Researcher: The target is a DUF3572 family protein from Rhodobacterales.

Target sequence: MSYTQESAEVIALQALGWLAGDEELLPVFQGSSGASEADLRAGASDAVFLASVLDFIMMDDAWVVRCCDHLKIEYASLMMARQCLPGGAQVNWT

Starting binder: RVVAKVRVFFSEEDPEDYVGVKVIVEGGILRLFYVDLDLRRFIEAEYKAKSASEEEIAEVVRKHFEENGYKVVSVSVEIKSRNN

Predicted starting complex, target first:
Amino acid sequence: MSYTQESAEVIALQALGWLAGDEELLPVFQGSSGASEADLRAGASDAVFLASVLDFIMMDDAWVVRCCDHLKIEYASLMMARQCLPGGAQVNWT
Amino acid sequence: RVVAKVRVFFSEEDPEDYVGVKVIVEGGILRLFYVDLDLRRFIEAEYKAKSASEEEIAEVVRKHFEENGYKVVSVSVEIKSRNN
Repeated sequence: MSYTQESAEVIALQALGWLAGDEELLPVFQGSSGASEADLRAGASDAVFLASVLDFIMMDDAWVVRCCDHLKIEYASLMMARQCLPGGAQVNWT
Repeated sequence: RVVAKVRVFFSEEDPEDYVGVKVIVEGGILRLFYVDLDLRRFIEAEYKAKSASEEEIAEVVRKHFEENGYKVVSVSVEIKSRNN
């Protein structure tokens, strides 16, 4: 059963909450994405921003494992959530 | 079922000083979701809602933040979808 964009946004918000609590990774995300603290606060309002959070986490398998273990979700669930957010369909061509 | 994008503003002078809140209203229950950067974690809560109107959504969300110690200046609600 596929996720809705609404469910995917909630998963991405949970992932953002995890990232916000990681003192080592949060600055890395902000530095690479250019996201300000204001952008982080606005995050629930912006599906494109939420997609960028998932893209960042998915750059490293260890980060995916840590995030999903914290959220108590399956690793595939994070990838499925990404597919339901803006730009997601393009990711699966390969 | 109603899905809304809510902005909770804390400053009259800074239009970027707000928290984005995702809201879903279904079956008389309002669910809200956001990240609190002061607590550095994901927050979710449920409340009874009298209706799925923008006014009710704004009132419930404002009350949530006020009960958690925030001074709310204004609340902006944008309905993203509404199922009959």

Modeller: All structures and binding effects here are computed rather than measured, and may be mistaken.

Researcher: The first mutant is Y18->M/G20->A/L37->F. On the binder's second strand, Y18 touches target A42 and G20 shares a backbone hydrogen bond with target R41, while loop residue L37 meets target L40 and R41. Does the modelled complex tighten or loosen?

Modeller: It is predicted to tighten, making this the current lead. F37 keeps leucine's contacts and adds target L16 and A20, and M18 adds target R41. Binder A20 touches target S45 but lacks the backbone bond. The ring probably covers more nonpolar surface, though no mutation can be credited alone.

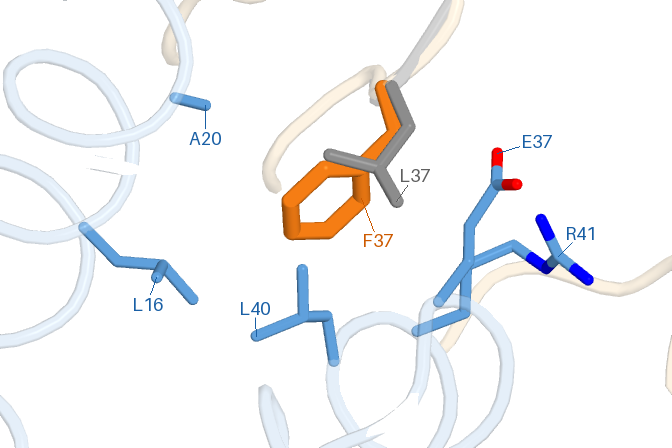
Binder L37->F beside target L16, A20, L40 and R41, with the old side chain gray, the new one orange and target residues blue. Each close-up shows one of several predicted models, with close polar atoms joined by dashes; a bond that most other predictions lack is treated as absent in the text.

Researcher: Binder K5, on the first strand, touches target S45. K22, on the second, meets target E6, V10 and L13 and forms a salt bridge with E9. Explain what K5->V/K22->L does to binding.

Modeller: It enhances predicted binding, and both mutations join the current lead. V5 still meets target S45, while L22 contacts only target L13. Binder A20 regains the backbone bond to target R41 and rests against A42 and A44. Shorter, nonpolar side chains may let the sheet settle better, outweighing the lost salt bridge.

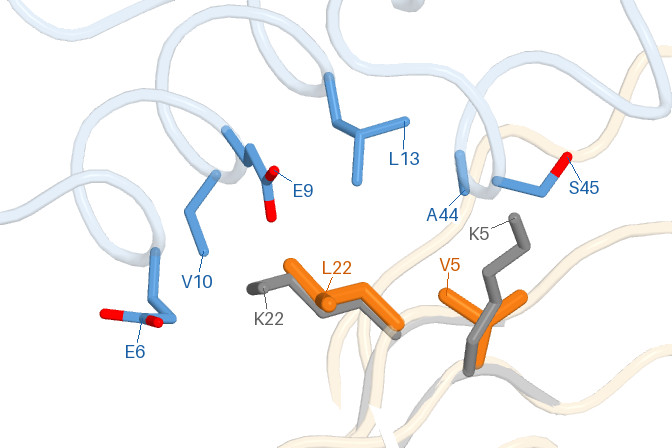
Binder K5->V/K22->L with target E6, E9, V10, L13 and S45.

Researcher: Binder V21, on the second strand, grazes target A44. F33, on the third, covers target V10, and F37 spans target L16, A20, L40 and R41. Would swapping the current lead for V21->M/F33->I/F37->T improve our hit?

Modeller: No, the prediction is a large setback. M21 and I33 keep the old contacts, but T37 loses target L16 and A20, and binder R40 shifts its hydrogen bonding from target A20 to G21. Threonine may be too small and polar for this patch.

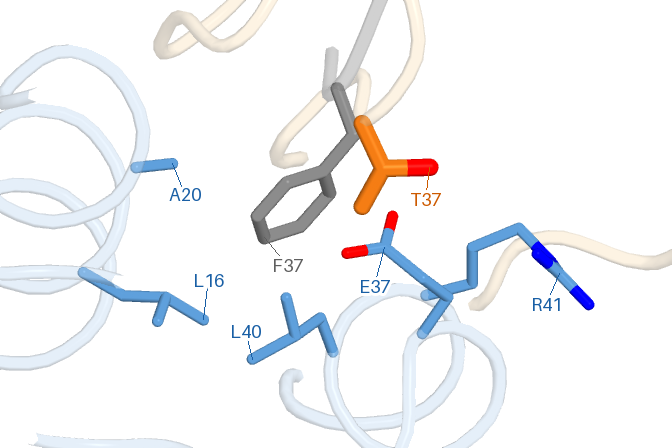
Binder F37->T among target L16, A20, L40 and R41.

Researcher: F33->V/R40->V replaces the ring on target V10 and the fourth-strand arginine, which lies against target A20 and hydrogen-bonds to its backbone. Is the complex tighter or looser?

Modeller: Looser, in the model. V33 only brushes target V10 and L13, and V40 touches target A20 without the hydrogen bond. Valine's short reach and lack of a side-chain donor could both contribute.

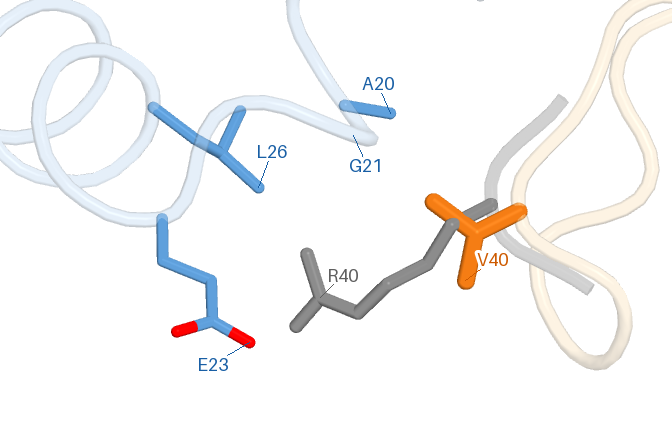
Binder R40->V near target A20, G21, E23 and L26.

Researcher: Binder A20 bonds to the backbone of target R41 and touches A42 and A44, while binder R40 bonds to target A20. What does A20->P/R40->G do to binding?

Modeller: It impairs computed binding. P20 touches target R41, A44 and S45, but the backbone bond disappears, as do binder M18's contacts. G40 makes a backbone bond with target G21 instead of A20. Proline has no amide hydrogen and restricts the backbone, which may suit this strand poorly.

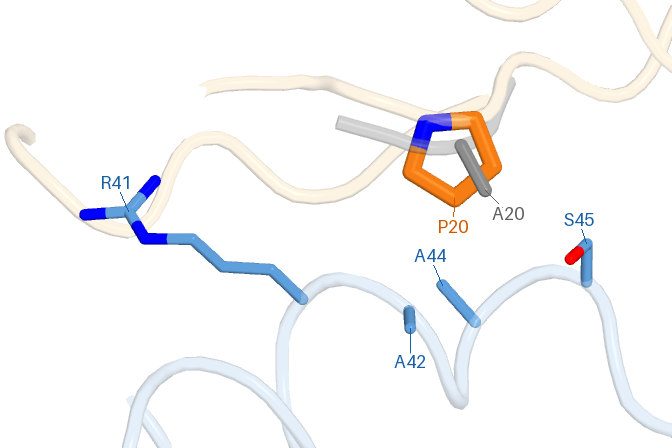
Binder A20->P beside target R41, A42, A44 and S45.

Researcher: Binder loop residue E16 touches target A38 and hydrogen-bonds to R41, the backbone partner of binder A20. Would E16->D/A20->I improve on the current lead?

Modeller: No, a setback is expected. D16 retains target A38, and I20 meets target A42, A44 and S45, but both hydrogen bonds go. Binder V5 and M18 lose their contacts too, suggesting that isoleucine's bulk displaces the neighbouring sheet.

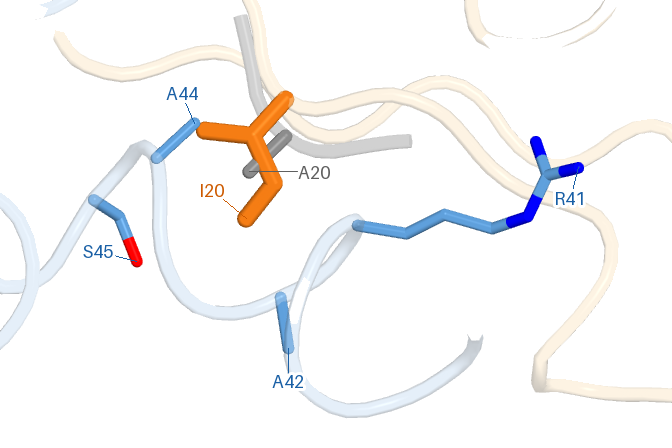
Binder A20->I with target R41, A42, A44 and S45.

Researcher: Binder L22 rests on target L13, and F33 on target V10. Does L22->Y/F33->I tighten or loosen the complex?

Modeller: It loosens the modelled complex considerably. Y22 hydrogen-bonds to target E9, and both new side chains touch target V10 and L13. With contacts gained, the reason for so large a decline is unclear.

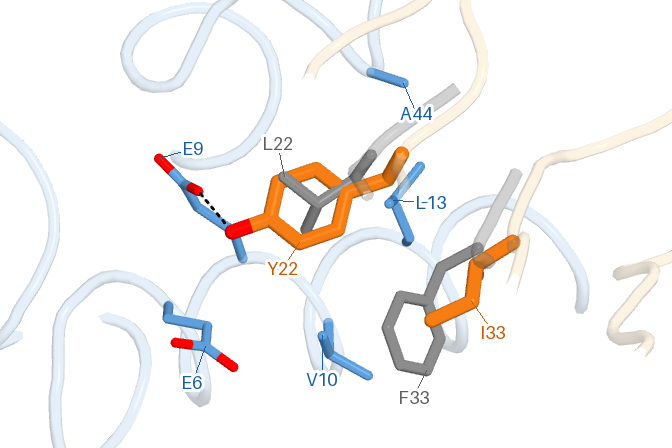
Binder L22->Y/F33->I near target E9, V10 and L13.

Researcher: Binder F37 covers the patch around target L16 and L40, and F42, on the fourth strand, lies against target L13 and Q14. Explain how F37->H/F42->W affects binding.

Modeller: Predicted binding is greatly impaired. W42 keeps the same partners, but H37 merely skims target R41. Binder V35 also loses target L13, and R40 its bond to target A20. Polar histidine may suit the patch poorly, and tryptophan may crowd its neighbours.

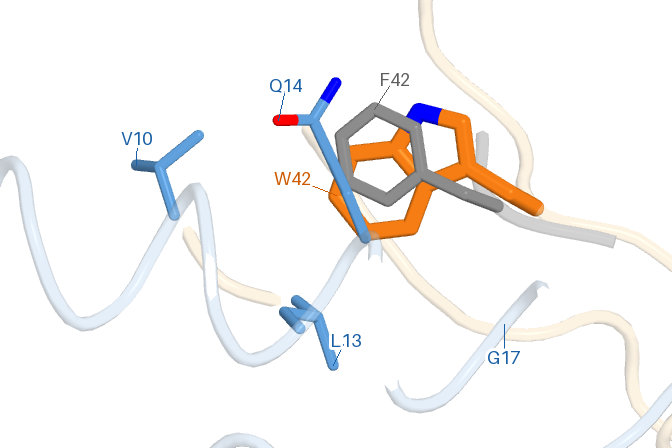
Binder F42->W beside target V10, L13, Q14 and G17.

Researcher: Binder M18 touches target R41 and A42, F37 reaches target L16 and A20, and loop residue A52 has no lasting contact. Would moving to M18->Y/F37->L/A52->G give us a better hit?

Modeller: No, it is a lateral change in the predictions, so the current lead stays. Y18 keeps only target A42, L37 meets target E37, L40 and R41, and binder V19 picks up target R41. Restoring these starting residues costs little here, which suggests that neither M18 nor F37 is essential.

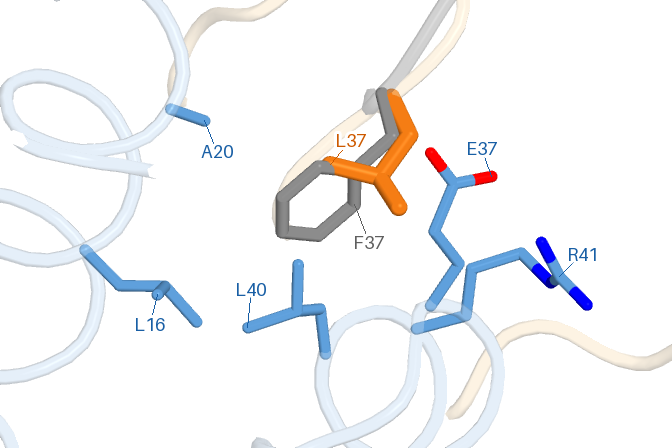
Binder F37->L among target L16, A20, E37, L40 and R41.

Researcher: L22->Y/F37->I alters the leucine on target L13 and the ring over target L16, A20, L40 and R41. Does that make the complex tighter or looser?

Modeller: The computed complex is looser. Y22 touches target E6, V10 and L13 and hydrogen-bonds to E9, while I37 trades target L16 and A20 for E37. Leucine makes that same trade in the previous mutant, so tyrosine's bulk or isoleucine's branching may be responsible.

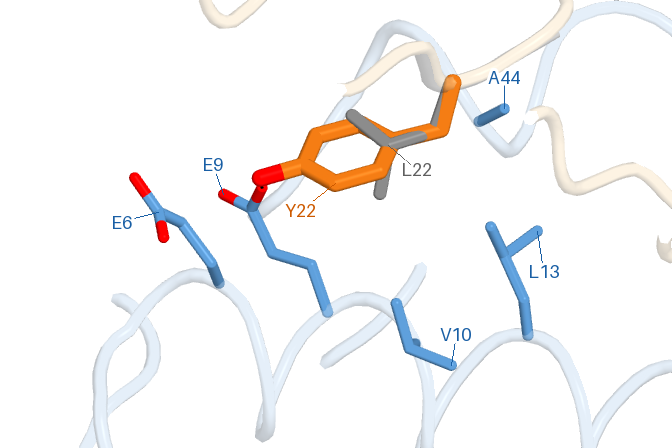
Binder L22->Y with target E6, E9, V10 and L13.

Researcher: F33->W/F37->L changes the rings on target V10 and on the target's L16 patch. What happens to binding?

Modeller: Predicted binding is about the same, and the mutant is not carried forward. W33 stays on target V10, and L37 keeps target L40 and R41. Target E6 loses a salt bridge with binder R1 but gains contact with binder I24. A larger aromatic at 33 and leucine at 37 seem to preserve enough nonpolar contact.

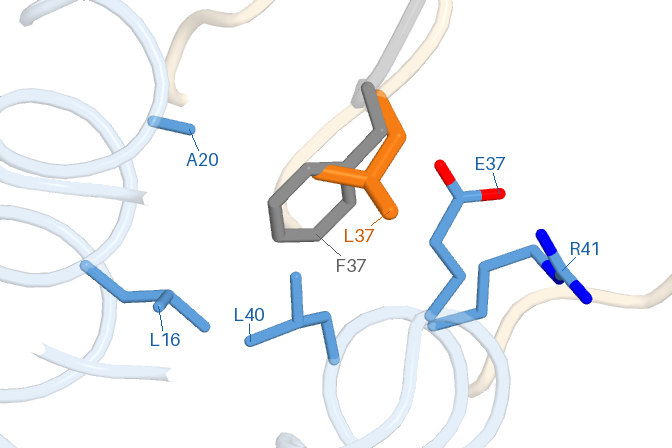
Binder F37->L near target L16, A20, L40 and R41.

Researcher: Binder E16 and A20 both hydrogen-bond to target R41, and F33 sits on target V10. Would E16->N/A20->R/F33->Y be an upgrade on the current lead?

Modeller: No, it is a major predicted setback. N16 touches target A38 and Y33 keeps V10, but both bonds to target R41 are lost. R20 bonds to the backbone of target A42 instead, and binder V5 leaves target S45. Arginine may be too large for such a close approach.

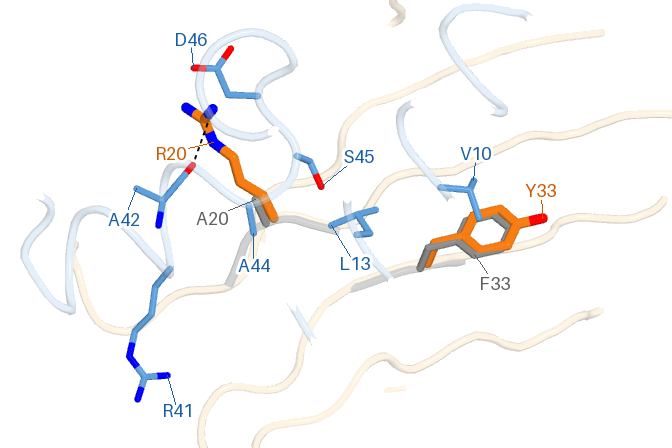
Binder A20->R/F33->Y with target V10, R41, A42 and S45.

Researcher: Binder A20 sits against target R41, A42 and A44, and V35, on the third strand, against target L13, L16 and G17. Does A20->V/V35->I tighten or loosen the complex?

Modeller: The model has it loosening sharply. I35 keeps the same partners. V20 touches target A42, A44 and S45 but loses the backbone bond, and binder E16 and M18 lose packing contacts. Even modest extra bulk seems hard to accommodate, though either site could be at fault.

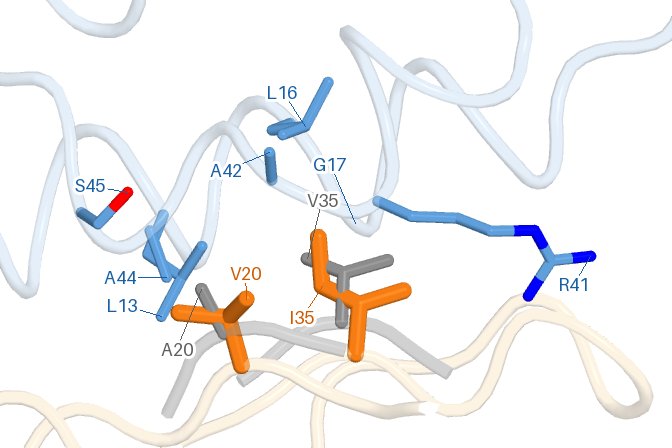
Binder A20->V/V35->I beside target L13, L16, G17, R41, A42 and A44.

Researcher: Explain the effect of F33->V/R40->Y, where binder F33 contacts target V10 and R40 bonds to the backbone of target A20.

Modeller: It weakens predicted binding. V33 hardly reaches target V10 and L13, and Y40 lies on target A20 with no hydrogen bond. This resembles F33->V/R40->V, so the shared valine, the missing bond or both may matter.

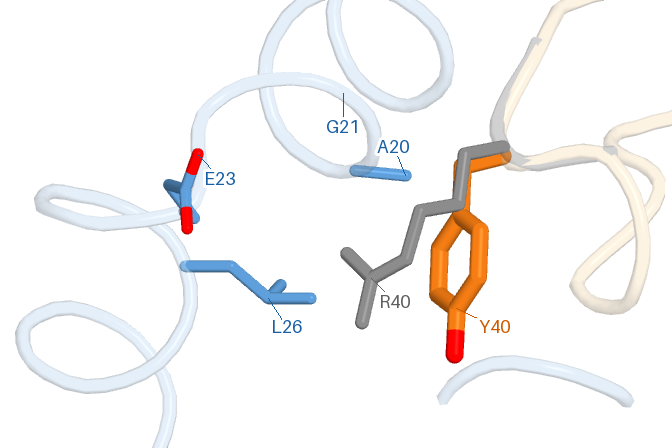
Binder R40->Y near target A20, G21, E23 and L26.

Researcher: Binder F37 and R40 both meet target A20, with F37 also on target L16, L40 and R41. Would switching to F37->K/R40->F improve our hit?

Modeller: No, a large setback is predicted. K37 retains only target R41, and F40 touches target A20 without bonding to it. Lysine probably leaves the nonpolar patch uncovered while bringing a positive charge close to the target's arginine.

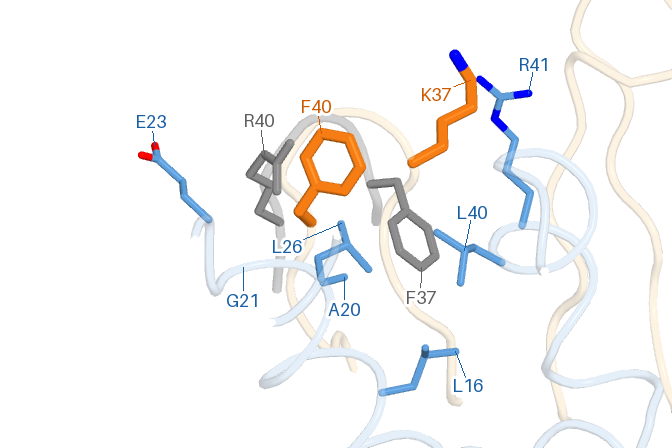
Binder F37->K/R40->F with target L16, A20, L40 and R41.

Researcher: Binder L22, F33 and F42 together cover target V10, L13 and Q14. Does L22->A/F33->R/F42->W tighten or loosen the complex?

Modeller: It is predicted to loosen greatly. The binder cannot be placed reliably, so its new contacts are unknown. Shrinking one hydrophobic side chain and giving another a charge plausibly spoils the face that meets this target helix.

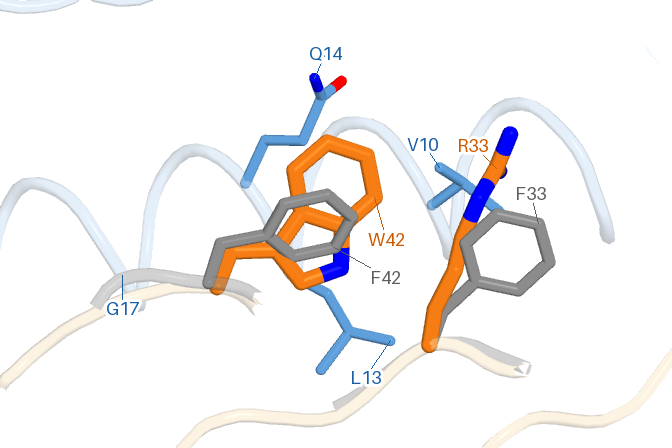
Binder F33->R/F42->W, overlaid on the current lead's pose, with target V10, L13, Q14 and G17.

Researcher: Which design is best overall?

Modeller: The second mutant, carrying K5->V/Y18->M/G20->A/K22->L/L37->F. It is predicted to bind far better than the start, with a confidently modelled interface.

Final sequence: RVVAVVRVFFSEEDPEDMVAVLVIVEGGILRLFYVDFDLRRFIEAEYKAKSASEEEIAEVVRKHFEENGYKVVSVSVEIKSRNN

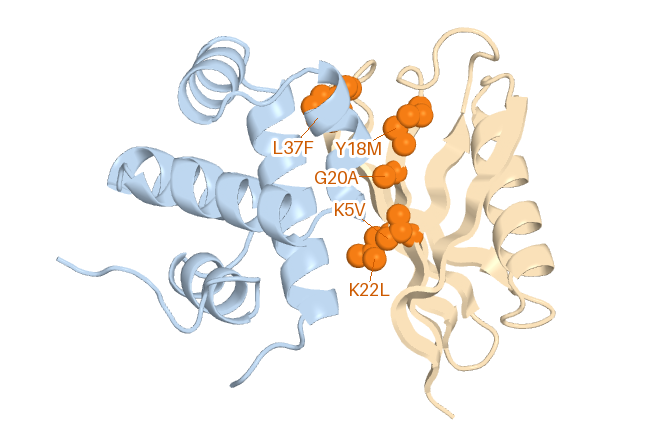
The whole final complex, with the target pale blue, the binder pale orange and side chains that differ from the start as orange spheres.

Researcher: What does this target want from a binder?

Modeller: The predictions favor a largely nonpolar sheet against the target's helices, though every mutant combines changes, so individual preferences are inferred. Binder L22, F33, V35 and F42 cover the helix from target V10 to G17, with tryptophan apparently tolerated at 33. Binder position 37 suits phenylalanine or leucine against target L40 and R41.

They also favor a small residue, alanine, at binder position 20, whose backbone bonds to target R41, and arginine at 40, bonding to the backbone of target A20. Binder V5, E16 and M18 add contacts between target A38 and S45.

The changes to avoid, on these predictions, are proline or anything larger than alanine at 20, tyrosine at 22, valine or isoleucine at 33, polar or charged residues at 37, replacing the arginine at 40, and possibly tryptophan at 42.